The binder, a nanobody, covers a patch of helices and loops on a TPR repeat-containing protein from Geobacteraceae. The patch mixes hydrophobic side chains, polar groups and exposed backbone. Every structure and every effect on binding here is a prediction model's educated guess, and none has been measured.

Target sequence: MNRSEIQQRKGTAGKVGESDAEELYRQGTEALQARNFALAFRLLRGALDRKRSPEHLSQFALALAHYTGNDRAGVALCQEAIRSEPRNPNHFLRLGTIYLVAGRKKEAVRIFNLGLRVGRHAGITRILQALGQRDKPVLPFLARTNPLNKYLGKMRNNFFKKDR

Starting binder: QVQLVESGGGLVQAGGSLRLSCGASGTAISNYYMGWYRQASGKQRELVASINPGGDIYYADSVKGRFTISRDNAKNTVYLQMNSLKPEDTAVYYCKARRYGSAGALHYWGQGTQVTVSS

Numbering runs sequentially along each chain, with no antibody scheme. At the start, the binder's Tyr33 (CDR1), Tyr37 and Leu47 (framework), and Ser50, Asp56 and Tyr58 (CDR2) gather around target residues Tyr67 to Asn70. In CDR3, Arg98, Tyr100 and His107 reach the target's Phe37, His66, Val101 and their neighbors. All swaps are in the binder, and each candidate is compared with the parent, the best design so far.

What happens with Ser50Ala and Tyr100His? The candidate ranks far worse, and the model cannot place it reliably. In the parent, Ser50 hydrogen-bonds to the backbone of target Thr68, while Tyr100 lies against target Arg35, Phe37 and His66 and hydrogen-bonds to the last. Alanine has no hydroxyl and histidine offers a smaller ring, so either swap could be responsible.

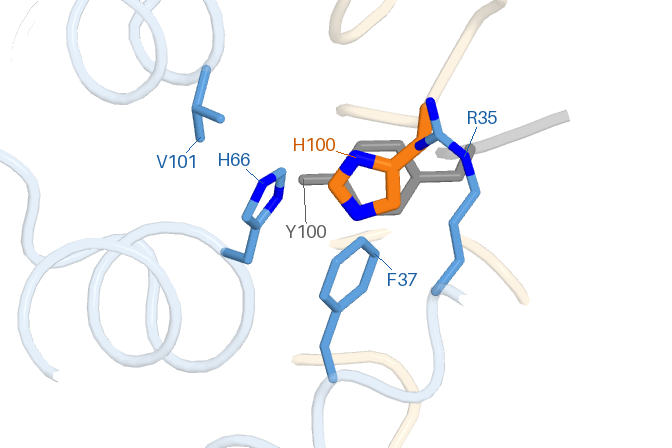
Tyr100His beside target Arg35, Phe37 and His66, with the old side chain gray, the new one orange and target residues blue. Only one of the repeated predictions is pictured each time, with dashes for its possible hydrogen bonds; only those that persist from model to model count as bonds in the text.

How do Tyr58His, Arg98Tyr, Gly101Val and Leu106Glu fare together? They underperform badly in silico, leaving no trustworthy pose. The parent's Tyr58 contacts target Thr68 and Asn70, and its Arg98 hydrogen-bonds to the backbone of target Ala65 and His66. Positions 101 and 106 contribute little contact, which makes the first two swaps the likelier causes.

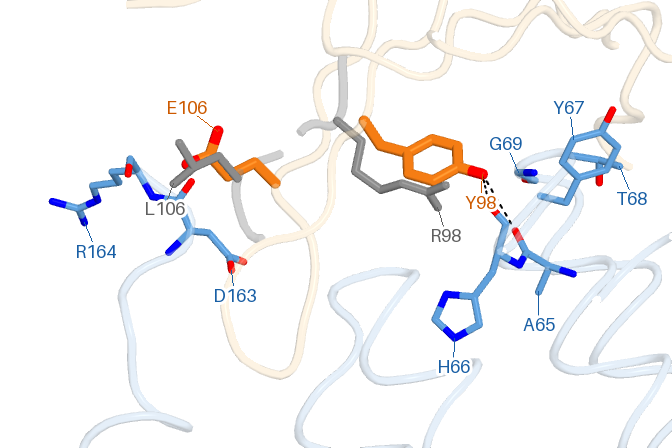
Arg98Tyr and Leu106Glu with target Ala65 to Gly69, Asp163 and Arg164.

What about Tyr33Leu, Ser102Gly, Gly104Leu and His107Asn? This candidate is predicted to bind better and becomes the parent. Leu33 still rests on target Thr68, without tyrosine's hydrogen bond, and Gly102 grazes target Arg35. Leu104 reaches target Leu100 and Phe159, where glycine made no steady contact, and Asn107 preserves the hydrogen bond to the backbone of target Val101.

The pose also shifts, and binder Arg98 gives up its bond to target His66 while gaining a salt bridge with target Asp71. The added hydrophobic contact and charge pairing plausibly help, but no swap can be credited alone.

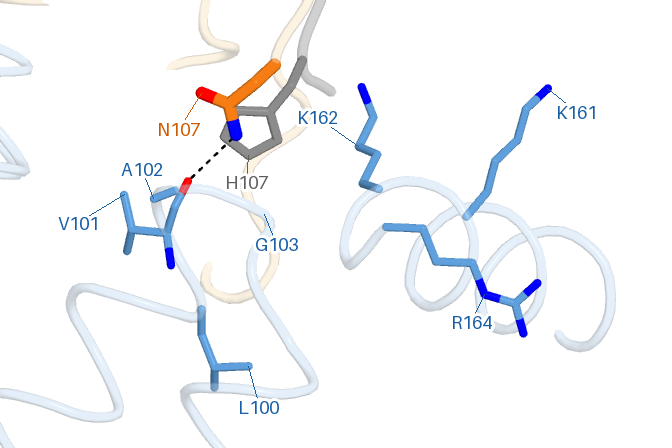
His107Asn beside target Leu100, Val101, Ala102 and Gly103.

Where do Asp56Ser, Lys96His, Gly102Tyr and Leu104Thr leave the design? It is expected to be a much weaker binder. Ser56 keeps aspartate's contacts with target Tyr67, but His96 loses the salt bridge that lysine, in CDR3, makes with target Asp71. Tyr102 finds no steady partner, and the smaller, polar Thr104 only brushes target Leu100. The loss of charge pairing and nonpolar contact may explain the drop.

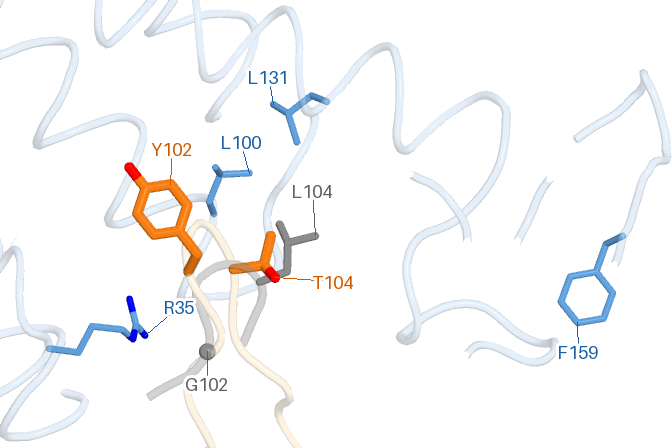
Leu104Thr and Gly102Tyr with target Arg35, Leu100, Leu131 and Phe159.

How does the set Leu33Ala, Asp56Gly, Lys96Tyr and Tyr100Met compare? It comes out far behind in the prediction, with no dependable placement. The replaced side chains touch target Thr68, Tyr67, Asp71 and Phe37, respectively. Shortening two of them and removing a positive charge probably takes away too much support at once.

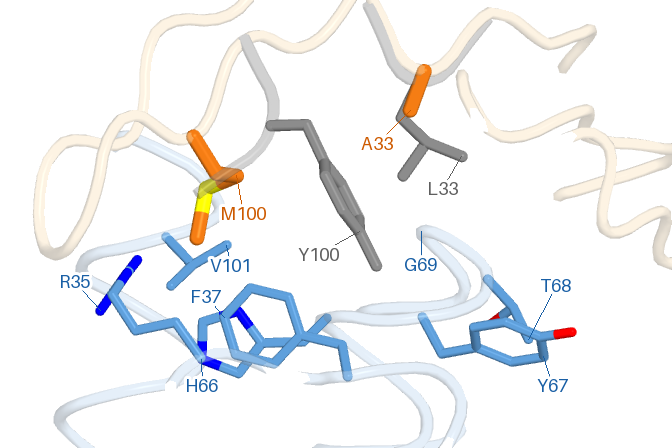
Tyr100Met and Leu33Ala, overlaid on the parent's pose, with target Phe37, His66 and Thr68.

What follows from Ser50Gln and Gly102Val? The candidate ranks much worse. Gln50 leans on target Thr68 but loses serine's hydrogen bond to its backbone, and Val102, like glycine, only skims target Arg35. The pose moves, and binder Ala105 leaves target Val101. Glutamine may be too long for a spot that suits a short hydrogen-bond donor.

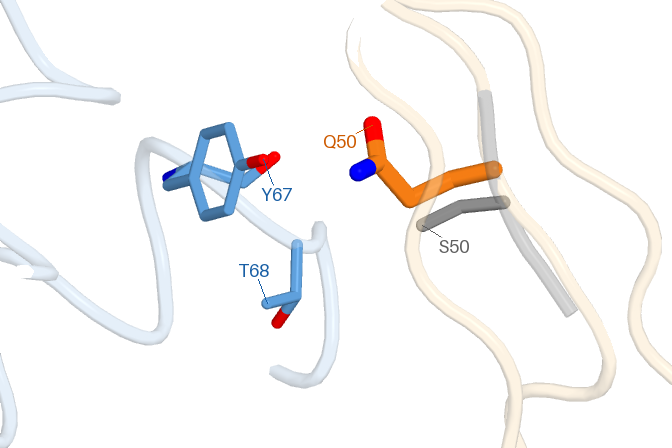
Ser50Gln beside target Tyr67 and Thr68.

What do Tyr100Leu and Leu106Asp do? The pair is predicted to bind worse. Tyrosine sits against target Phe37, whereas leucine makes only glancing contact with Phe37 and His66. Asp106 gives up leucine's contact with target Lys162. Contact thins at both positions, so the cost cannot be assigned to either.

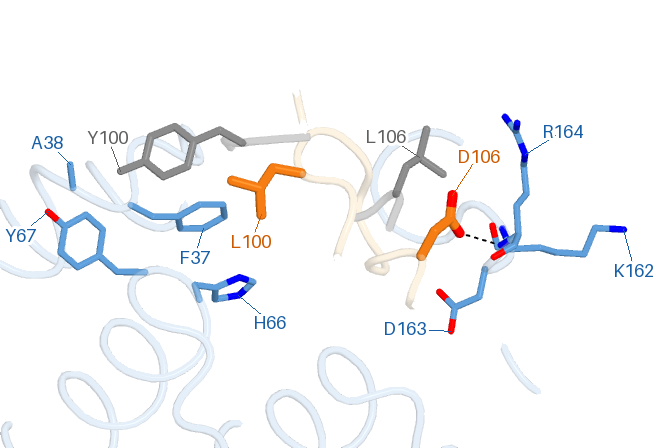
Tyr100Leu and Leu106Asp with target Phe37, His66 and Lys162.

And Ala103Ile together with Leu106Asp? This candidate outperforms the parent in silico and replaces it. Alanine hardly reaches the target, but Ile103 settles against target Leu100 and forms a backbone-to-backbone hydrogen bond with target Val101. Asp106 again has no steady contact, and binder Ala105 lets go of target Val101. A larger hydrophobic side chain meeting a hydrophobic surface is the likeliest source of the gain, though it is not tested alone.

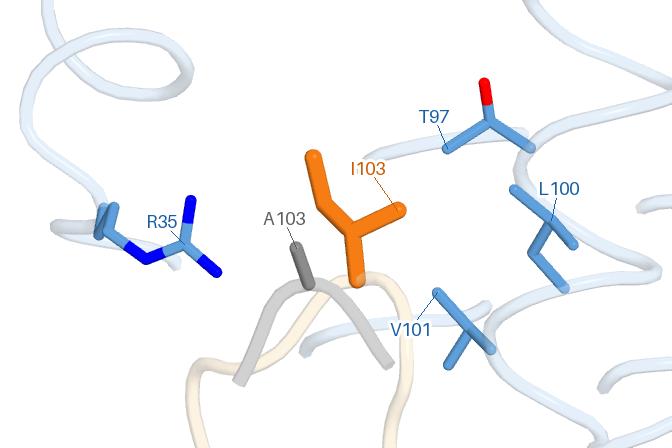
Ala103Ile beside target Thr97, Leu100 and Val101.

What is the effect of Asp56Leu and Arg98Gly? The design is expected to be a far weaker binder, and its position is uncertain. Leucine cannot supply aspartate's hydrogen bond to target Tyr67. Glycine removes a side chain that pairs with target Asp71, lies along target Val101 and hydrogen-bonds to that residue's backbone, probably a heavy loss.

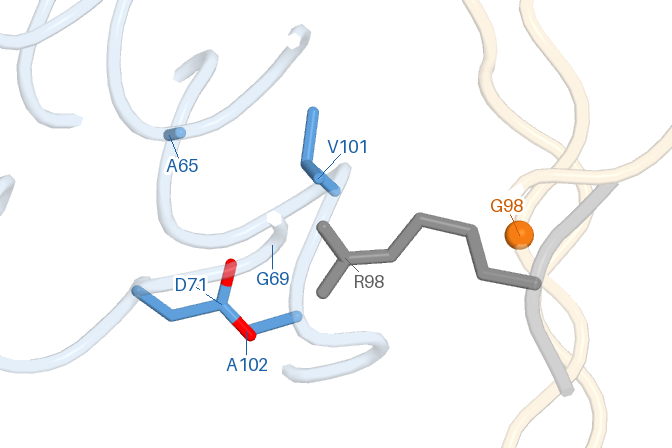
Arg98Gly with target Asp71, Val101 and Ala102.

How do Leu104Ile and Asn107Ile perform? They come out far behind in the prediction. Leu104 spans target Leu100 and Leu131, but isoleucine, which branches closer to the backbone, retains only Leu131. Ile107 still touches target Ala102 yet cannot make asparagine's hydrogen bond to the backbone of target Val101. Binder Arg98 regains its bond to target His66, apparently without making up the difference.

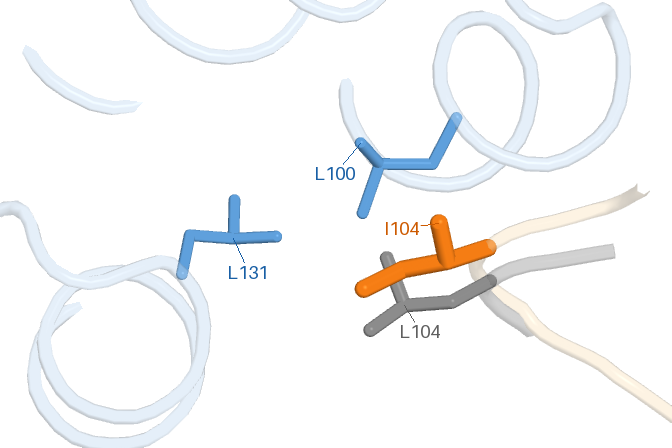
Leu104Ile beside target Leu100 and Leu131.

What comes of Ser50Phe, Asp56Tyr, Tyr100Gln and Gly102Phe? The candidate ranks far worse, although every new side chain finds a partner. On the target, Phe50 covers Thr68 to Asn70, Tyr56 meets Tyr67 and Thr68, Gln100 hydrogen-bonds to the backbone of His66 and Tyr67, and Phe102 reaches Lys150. However, the pose shifts, and binder positions 37, 50, 56 and 58 lose their hydrogen bonds to the Tyr67 to Asn70 stretch. The bulky rings may push the binder off its original seat.

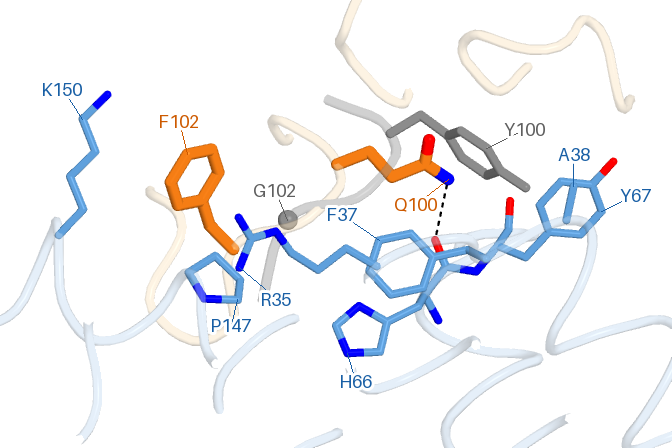
Tyr100Gln and Gly102Phe with target Phe37, His66, Tyr67 and Lys150.

How does a candidate with Tyr58Arg, Arg98Ser, Ile103Val and Leu104Gln do? It is predicted to bind much worse, and no reliable pose emerges. The swaps remove the ring on target Thr68 and a charged partner of target Asp71, and put shorter or more polar side chains where the parent meets target Leu100. Any of these could contribute.

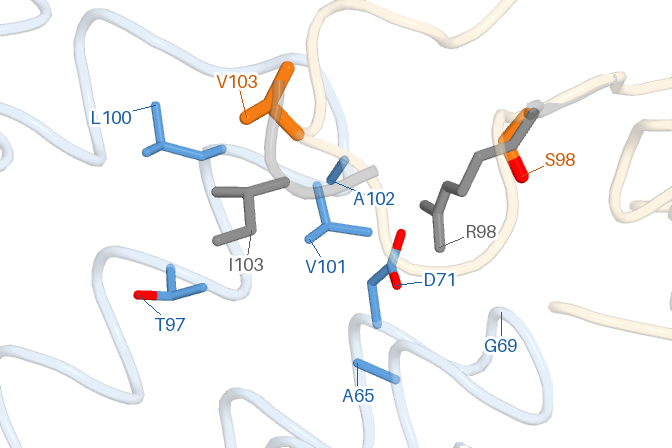
Arg98Ser and Ile103Val, overlaid on the parent's pose, with target Asp71, Leu100 and Val101.

What about Arg98Glu with Ile103Leu? The pair underperforms by a wide margin in silico, and the model cannot settle on a placement. Glutamate puts a negative charge where arginine pairs with target Asp71, so repulsion is a plausible cause. Leu103 stays hydrophobic but may fit target Leu100 differently.

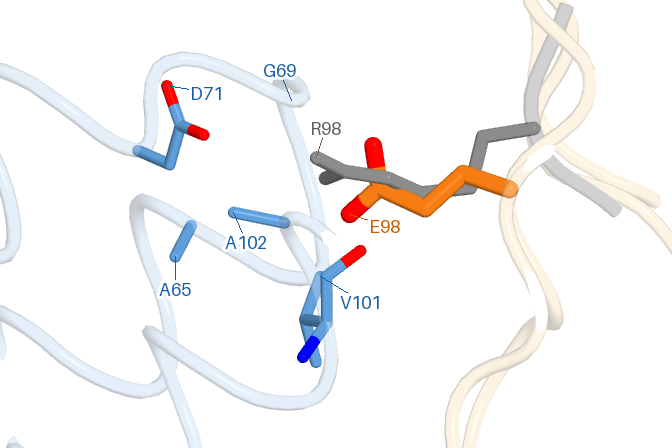
Arg98Glu with target Asp71, Val101 and Ala102.

What happens when Tyr100Leu accompanies Gly101Val? The candidate is expected to be a stronger binder and becomes the parent. Where tyrosine rests on target Phe37, leucine now nestles among target Arg35, Phe37, His66 and Val101. The binder's new Val101 has no steady contact, and the backbone hydrogen bond to target Arg35 passes from position 101 to Gly102.

Binder Ile103 gains target Leu131 as Leu104 loses it, and Ala105 returns to target Val101, while the hydrogen bonds from Asp56 and Ile103 disappear. Since Tyr100Leu earlier belonged to a worse-ranked candidate, its fit seems to depend on the surrounding loop, which valine or the inherited Ile103 may reshape.

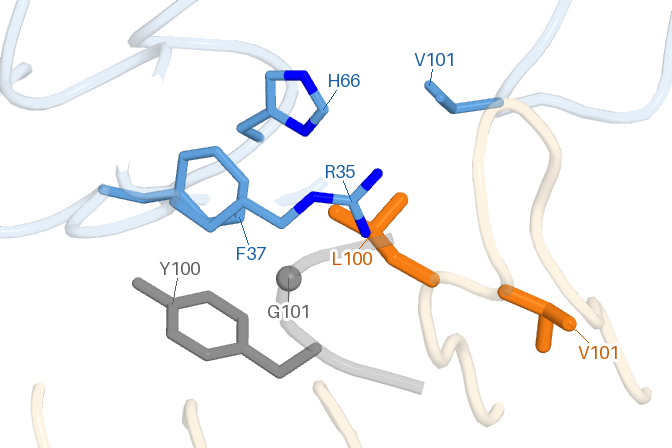
Tyr100Leu and Gly101Val, with the two designs superimposed, beside target Arg35, Phe37, His66 and Val101.

How do Leu33Val, Asp56Phe, Tyr58Asn and Gly102Glu turn out? They rank far worse. Val33 loses leucine's light touch on the target, Phe56 no longer meets target Tyr67, and Asn58 only grazes target Thr68, where tyrosine lay against it. Glu102 keeps the backbone bond to target Arg35, but binder Leu100 slips off target Val101. The weakened CDR2 contacts are a likely cause.

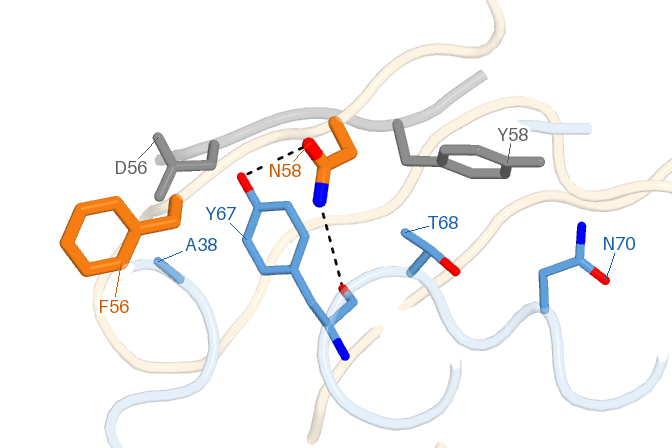
Tyr58Asn and Asp56Phe with target Tyr67, Thr68 and Asn70.

What do Ala28Ser and Gly55Ser change? The candidate comes out about level in the prediction, and the parent stays. These CDR1 and CDR2 positions have no steady target contact before or after, which fits the result.

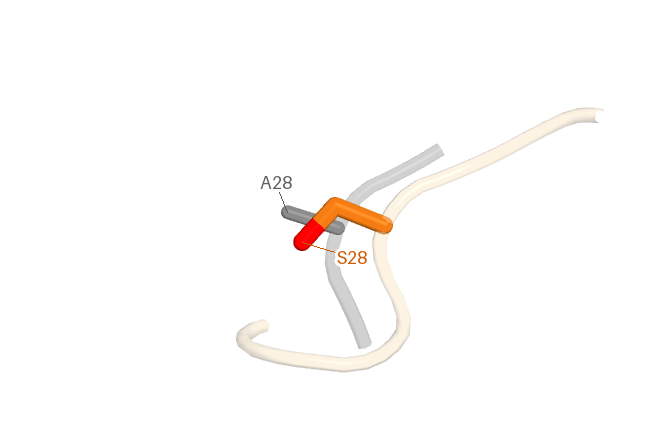
Ala28Ser, with no target residue close enough to be drawn.

The best design overall carries Tyr33Leu, Tyr100Leu, Gly101Val, Ser102Gly, Ala103Ile, Gly104Leu, Leu106Asp and His107Asn. It is predicted to bind far better than the starting binder, with a confidently modelled interface.

Final binder: QVQLVESGGGLVQAGGSLRLSCGASGTAISNYLMGWYRQASGKQRELVASINPGGDIYYADSVKGRFTISRDNAKNTVYLQMNSLKPEDTAVYYCKARRLVGILADNYWGQGTQVTVSS

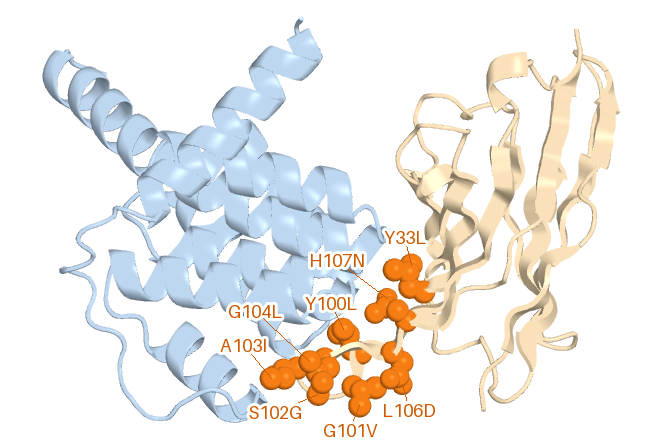
The whole final complex, with the target pale blue, the binder pale orange and side chains that differ from the start as orange spheres.

For this target, the predictions favor a binder that holds the Tyr67 to Asn70 stretch with a small hydrogen-bond donor at position 50, Asp56 and an aromatic Tyr58, supported by framework Tyr37 and Leu47. In CDR3 they favor Arg98 opposite target Asp71, retention of Lys96, and a polar side chain at 107 that can hydrogen-bond to the backbone of target Val101. Hydrophobic residues complete the fit, with the binder's Leu100, in a suitable loop, against target Phe37 and His66, and Ile103 and Leu104 against target Leu131 and Leu100.

The predictions argue against losing or reversing the charge at 98, adding bulk at 50, replacing Gly102 with something larger, and making 104 polar. Because these swaps were all tried alongside others, the advice rests on recurring patterns and modelled contacts.